Biochemist: Which surface does this 76-residue helical minibinder cover on its target, a bacterial polymerase beta nucleotidyltransferase domain-containing protein?

Target: MSSDHFDIAGIEKQYTKKILALFKNMPAGTSLILFGSRAKGNYREGSDIDLAIKGSGVTLDQRTQWLAEYENLFLPWKLDLVIYELTESQNLKEHIDRVGKQLLRW

Starting binder: SEIARLIRALAPAINEVVDLLEEEPTERGKALIREYRRVLRSGDYSEAELRRLYEEMREYVEEERAVLAAERAAAQ

Structural biologist: Its first two helices cover the target's loop from Phe74 to Lys78, nearby helical residues Tyr15, Lys18 and Glu71, and a charged loop carrying Arg44, Glu45 and Asp48. The structures and the changes in binding all come from computation, not measurement. Each trial is compared with the best design so far, the parent sequence.

Biochemist: Could E22R, Y36N and R41F weaken the interaction? On the target, Glu22 pairs with Lys18, Tyr36 hydrogen-bonds to Glu45 and rests on Pro76, and Arg41 engages Asp48, Lys78 and the Arg44 backbone.

Structural biologist: Yes, it likely weakens greatly, and no reliable bound structure emerges. Lost charge pairing may contribute, but the swaps can't be judged separately.

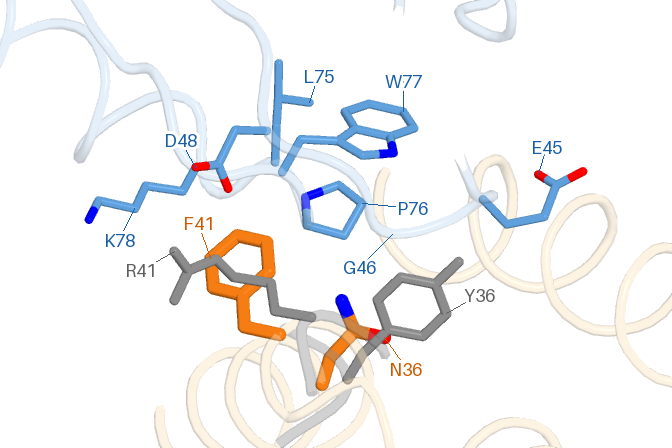
R41F and Y36N near target Glu45, Asp48 and Pro76, with old side chains gray, new ones orange and target residues blue. Dashes in these pictures mark polar contacts in a single prediction; the description keeps to bonds found in a majority of the models.

Biochemist: Would I33V hurt binding? Ile33, in helix 2, only grazes target Phe74, Leu75 and Pro76.

Structural biologist: No, likely no real effect, so the parent sequence stays. Valine grazes the same residues, suggesting the missing methyl does little.

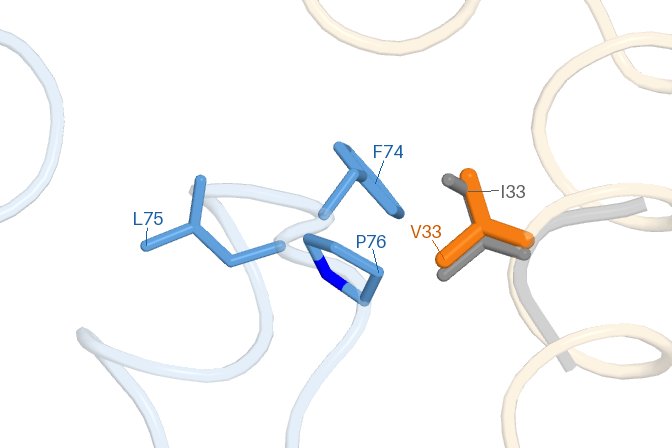
I33V beside target Phe74, Leu75 and Pro76.

Biochemist: What happens to affinity with K30I, L40H and R41H? Lys30 lies on target Phe74, Leu40 meets target Glu45 and the Arg44 backbone, and Arg41 pairs with target Asp48.

Structural biologist: Predicted affinity falls sharply, with no dependable placement of the binder. Histidine is shorter than arginine and mostly neutral, so it may serve target Asp48 poorly.

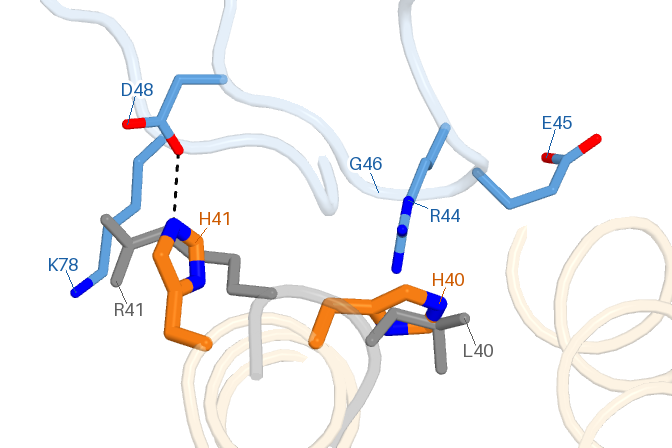
R41H and L40H near target Arg44, Glu45 and Asp48.

Biochemist: So if I introduce K30I, R41M and G43Y, does binding go down? Lys30 and Arg41 sit as before, and loop residue Gly43 brushes target Arg44.

Structural biologist: Yes, it is predicted to drop steeply, and the docking is again uncertain. Methionine cannot form a salt bridge, though either other swap could also matter.

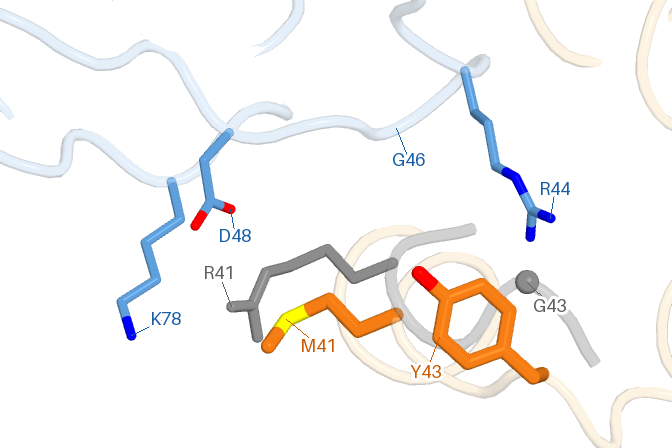
R41M and G43Y near target Arg44, Asp48 and Lys78.

Biochemist: If A11K and V61L went in, would the complex be more or less stable? Ala11, in helix 1, just reaches target Glu45; Val61, in helix 3, makes no lasting contact.

Structural biologist: More stable, by prediction, and this becomes the parent sequence. Lys11 forms a salt bridge with target Glu45 and hydrogen-bonds to the target's Gly10 backbone. Leu61 stays off the interface, making lysine the likelier contributor, though it isn't tested alone.

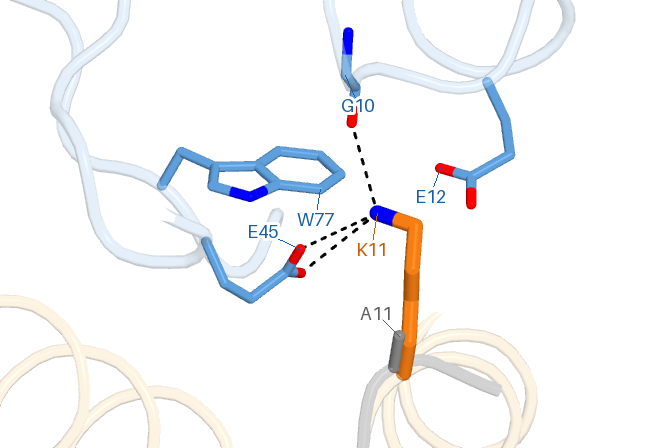
A11K near target Gly10, Glu12 and Glu45.

Biochemist: Could K11R, E22L and I33V weaken the interaction? Lys11 holds target Gly10 and Glu45, Glu22 pairs with target Lys18, and Ile33 skims the target's Phe74 loop.

Structural biologist: Unlikely; they should strengthen it, and all three are carried forward. Arg11 keeps lysine's partners and adds target Glu12 and Trp77. Leu22 trades a salt bridge for packing against target Lys18, Leu73 and Phe74. Binder Val18 and Pro25 also settle onto that phenylalanine, while Tyr36 loses its hydrogen bond. Val33 changes little, so arginine's broader reach, leucine's hydrophobic contact or both probably explain the gain.

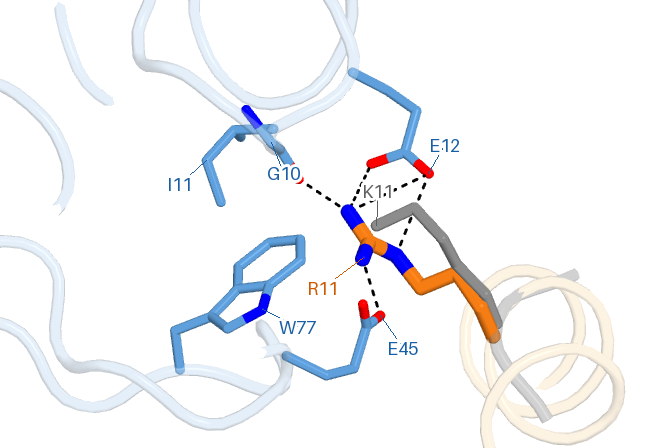
K11R near target Gly10, Glu12, Glu45 and Trp77.

Biochemist: Would Y36K, R37W and L40S hurt? Tyr36 rests on target Pro76 and Leu40 on target Glu45. Arg37 pairs with target Glu71, hydrogen-bonds to its Leu75 backbone and lies against its Pro76 and Trp77.

Structural biologist: Yes, they're predicted to hurt badly, leaving no trustworthy complex. Disturbing so much of helix 2's binding face may cost both packing and charge pairing.

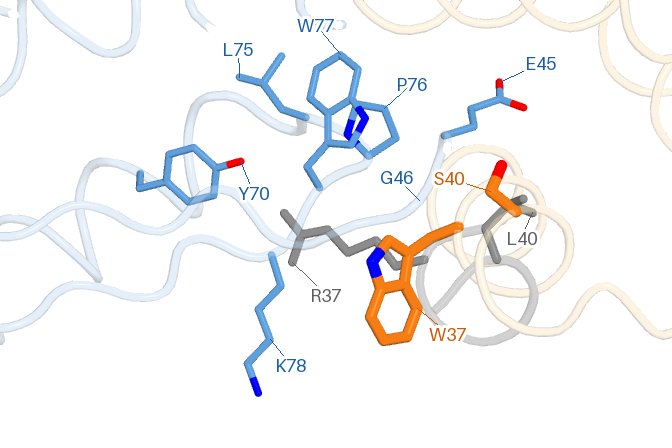
R37W and L40S near target Glu45, Pro76 and Trp77.

Biochemist: What happens to affinity with L40M and E56Q? Leu40 leans on target Glu45, while Glu56, in helix 3, has no regular partner on the target.

Structural biologist: Computed affinity holds steady, and neither swap is kept. Met40 preserves the packing and makes a backbone hydrogen bond to target Arg44; Gln56 stays clear. Another sizeable hydrophobic side chain seems acceptable at 40.

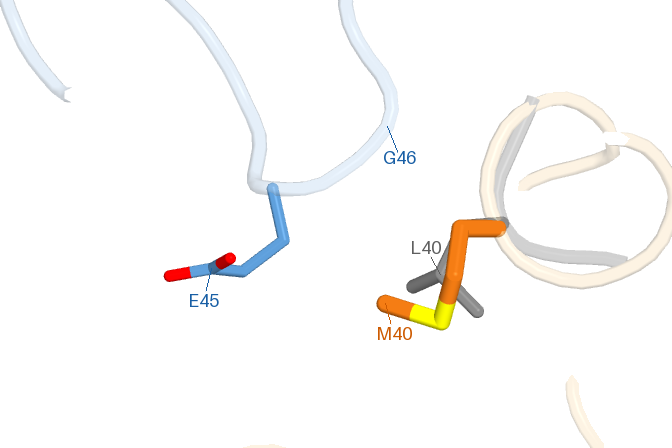
L40M beside target Glu45 and Gly46.

Biochemist: So if I introduce R11Y, N15E and R41E, does binding go down? The arginines pair with target Glu12, Glu45 and Asp48, and helix 1's Asn15 hydrogen-bonds to target Glu12 and Tyr15.

Structural biologist: Yes, the predicted drop is large, and the binder's position becomes uncertain. Removing positive charges and adding negative ones near target carboxylates plausibly causes repulsion.

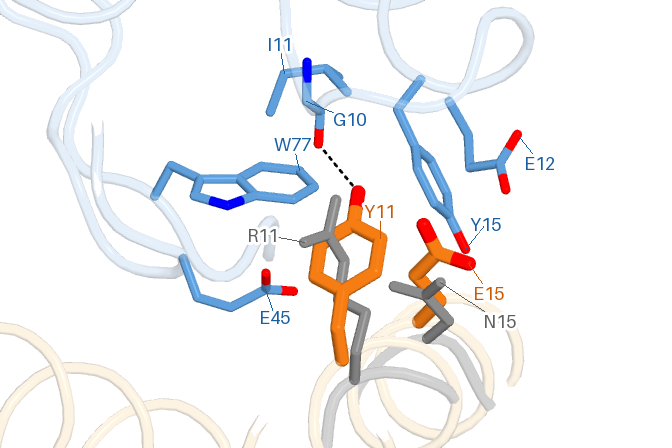
R11Y and N15E near target Glu12, Tyr15 and Glu45.

Biochemist: With L22I, R37K and L40I, would the complex be more or less stable? On the target, Leu22 covers Lys18, Leu73 and Phe74, Arg37 links Glu71 to the Pro76 loop, and Leu40 touches Glu45.

Structural biologist: Much less stable, as modelled. Ile40 keeps its contact, but Ile22 retains only target Lys18, and Lys37 only target Pro76. Positive charge alone may not replace arginine's reach and hydrogen bonding, though the loss at 22 confounds that reading.

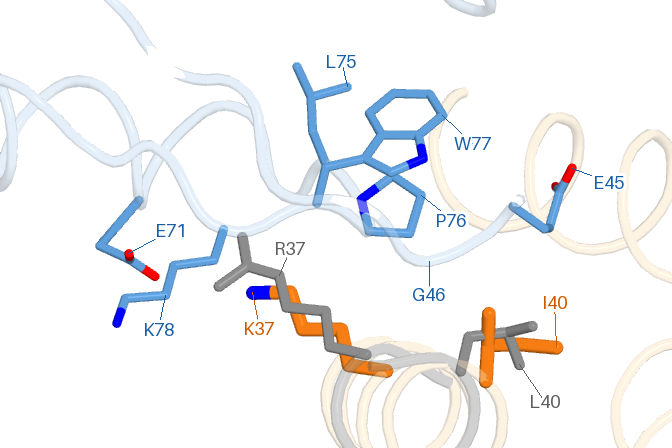
R37K and L40I near target Glu45, Glu71 and Pro76.

Biochemist: Could I7V weaken the interaction? Ile7, early in helix 1, sits against target Glu45.

Structural biologist: Unlikely; it should stay similar, and the parent sequence stands. Valine is apparently long enough, since it keeps that contact.

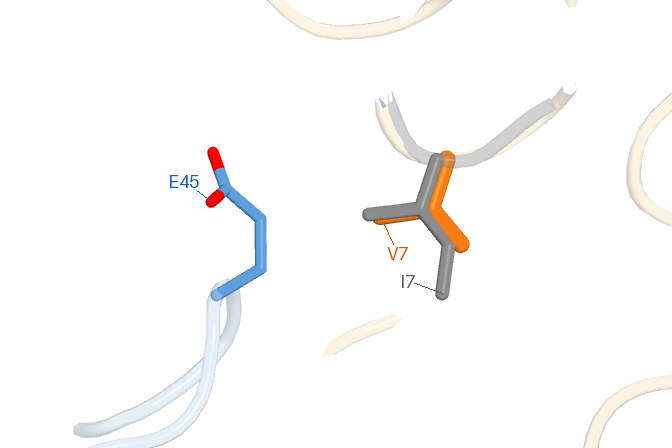
I7V beside target Glu45.

Biochemist: Would I7G and R37E hurt? Ile7 touches target Glu45, and Arg37 binds target Glu71 and the Leu75 backbone.

Structural biologist: Yes, they're predicted to hurt greatly. Gly7 loses its contact. Glu37 lies against target Pro76 and Lys78 without arginine's polar bonds, and binder Val18 leaves target Phe74 and Leu75. The charge reversal is a likely cause, but glycine may also loosen helix 1.

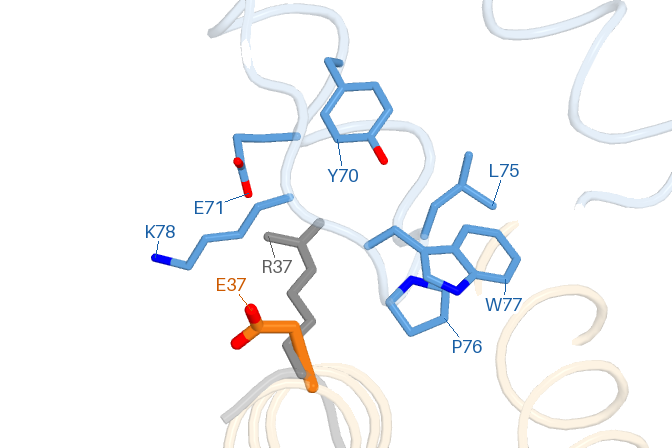
R37E near target Glu71, Pro76 and Lys78.

Biochemist: What happens to affinity with N15D, D19E and L22F? Asn15 bonds to target Glu12 and Tyr15, Asp19 to that same tyrosine, and Leu22 covers target Lys18, Leu73 and Phe74.

Structural biologist: Predicted affinity falls. Asp15 hydrogen-bonds to target Tyr15 but puts negative charge beside target Glu12. Glu19 loses its partner, Phe22 misses target Phe74, and Arg11 releases the target's Gly10 backbone. Any of these could contribute.

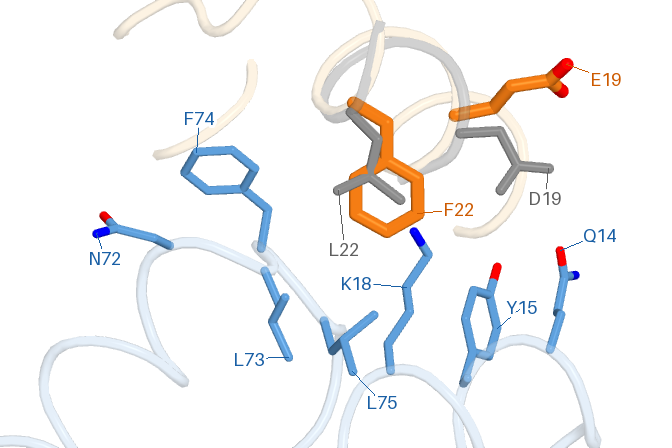
L22F and D19E near target Tyr15, Lys18, Leu73 and Phe74.

Biochemist: So if I introduce just L40A, does binding go down? Leu40 rests on target Glu45.

Structural biologist: Yes, it drops in the prediction. Alanine merely brushes target Arg44 and Gly46. Since methionine is tolerated, this position seems to need enough bulk to reach the glutamate's carbon chain.

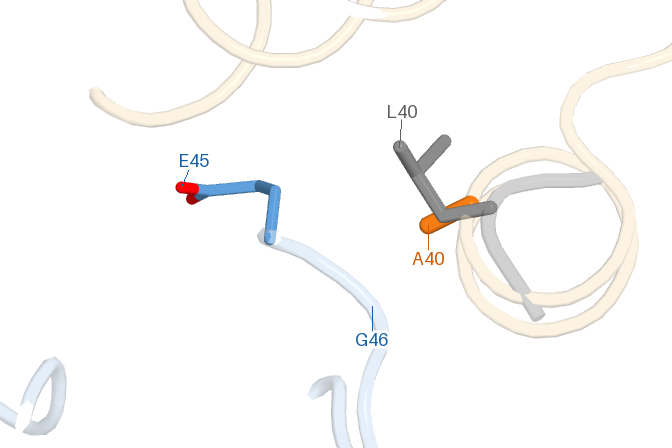
L40A beside target Glu45 and Gly46.

Biochemist: If N15L went in, would the complex be more or less stable? Asn15 lies against target Tyr15 and hydrogen-bonds to it and to target Glu12.

Structural biologist: More stable, as computed, giving a new parent sequence. Leucine gives up the hydrogen bonds and nestles against target Tyr15, Pro76 and Trp77, while binder Val18 leaves the tyrosine. Covering those rings probably outweighs polar bonds that water can also supply.

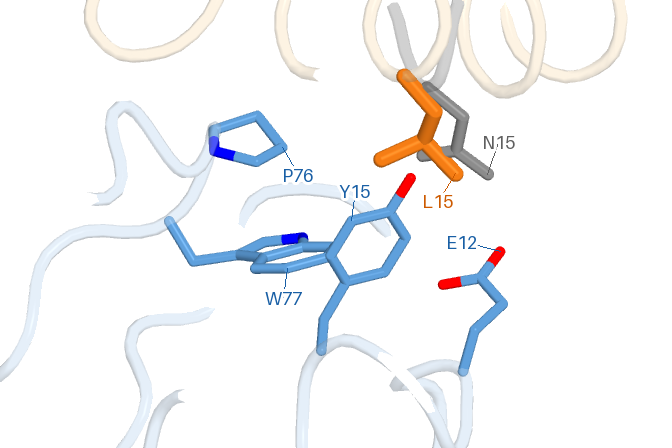
N15L near target Glu12, Tyr15, Pro76 and Trp77.

Biochemist: Could R11Q, L22I and Y36F weaken the interaction? On the target, Arg11 engages Gly10, Glu12, Glu45 and Trp77, and Leu22 covers Lys18, Leu73 and Phe74. Tyr36 rests on target Pro76 and again hydrogen-bonds to Glu45.

Structural biologist: Yes, it likely weakens a great deal. Gln11 only leans on target Glu45, Ile22 scarcely reaches its neighbours, and Phe36 keeps the packing but lacks the bonding hydroxyl. These losses probably add up.

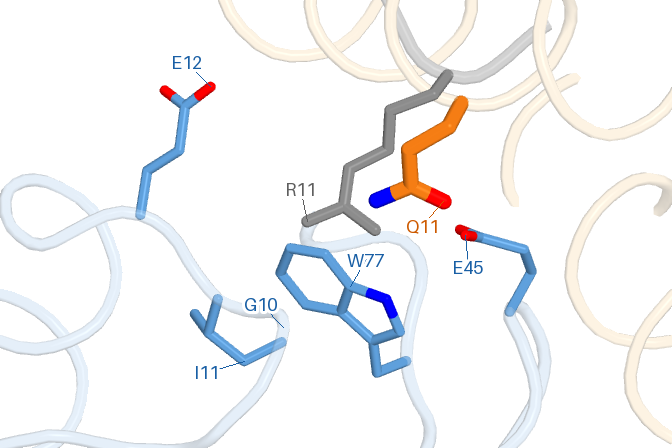
R11Q near target Gly10, Glu12, Glu45 and Trp77.

Biochemist: Would I14M, P25S and R37I hurt? Helix 1's Ile14 touches target Pro76, loop residue Pro25 touches target Phe74, and Arg37 binds target Glu71 and the Leu75 backbone.

Structural biologist: Yes, they're predicted to hurt severely. Met14 and Ser25 keep their contacts. Ile37 meets target Gly46 and Pro76 but cannot make arginine's polar bonds, and binder Leu15 loses target Trp77. Position 37 is therefore the main suspect.

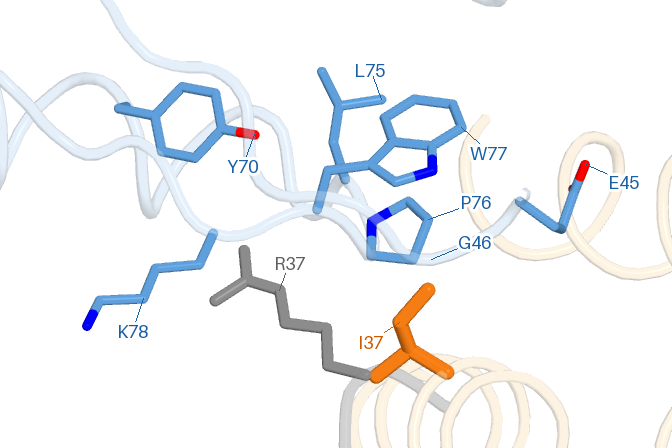
R37I near target Gly46, Leu75 and Pro76.

Biochemist: What happens to affinity with L22V and R37H? Leu22 covers target Lys18, Leu73 and Phe74, while Arg37 spans target Glu71 and Leu75 through Trp77.

Structural biologist: Predicted affinity falls sharply. Val22 makes only glancing contact. His37 still lies on target Pro76 and Trp77, but the salt bridge and backbone hydrogen bond disappear. Both side chains are probably too short.

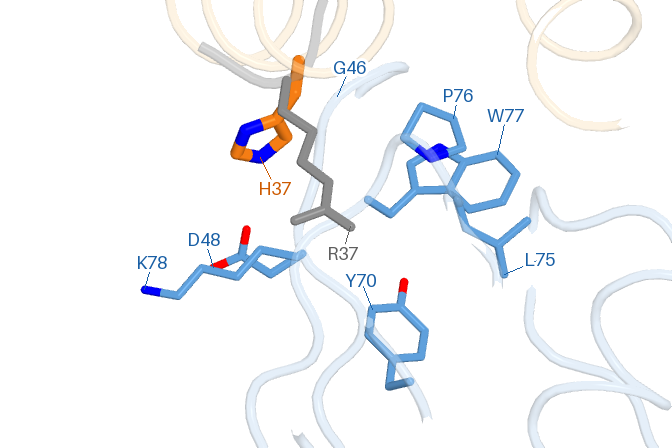
R37H near target Leu75, Pro76 and Trp77.

Biochemist: Which design is best overall?

Structural biologist: The one carrying A11R, N15L, E22L, I33V and V61L. It is predicted to bind far better than the start, with a confidently modelled interface.

Final binder: SEIARLIRALRPAILEVVDLLLEEPTERGKALVREYRRVLRSGDYSEAELRRLYEEMREYLEEERAVLAAERAAAQ

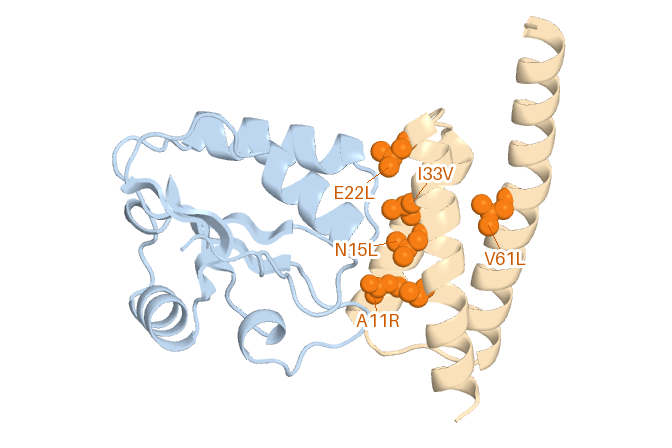
The whole final complex, with the target pale blue, the binder pale orange and side chains that differ from the start as orange spheres.

Biochemist: What does this target want from a binder?

Structural biologist: The predictions favor hydrophobic cover for its rings, flanked by arginines for its carboxylates. Leucine at binder position 15 fits target Tyr15, Pro76 and Trp77, the clearest gain from a single swap. Leucine at 22 reaches target Leu73 and Phe74 better than isoleucine, valine or phenylalanine. Position 40 suits leucine or methionine, while 7 and 33 tolerate valine.

The favored design has Arg11 for target Glu12 and Glu45, Arg37 for target Glu71 and the Leu75 backbone, Arg41 for target Asp48, and Tyr36 on target Pro76. Every trial replacing one of these fares far worse, though always alongside other swaps. The predictions argue against shortening those arginines, placing acidic side chains at 15, 37 or 41, and trimming position 40 to alanine.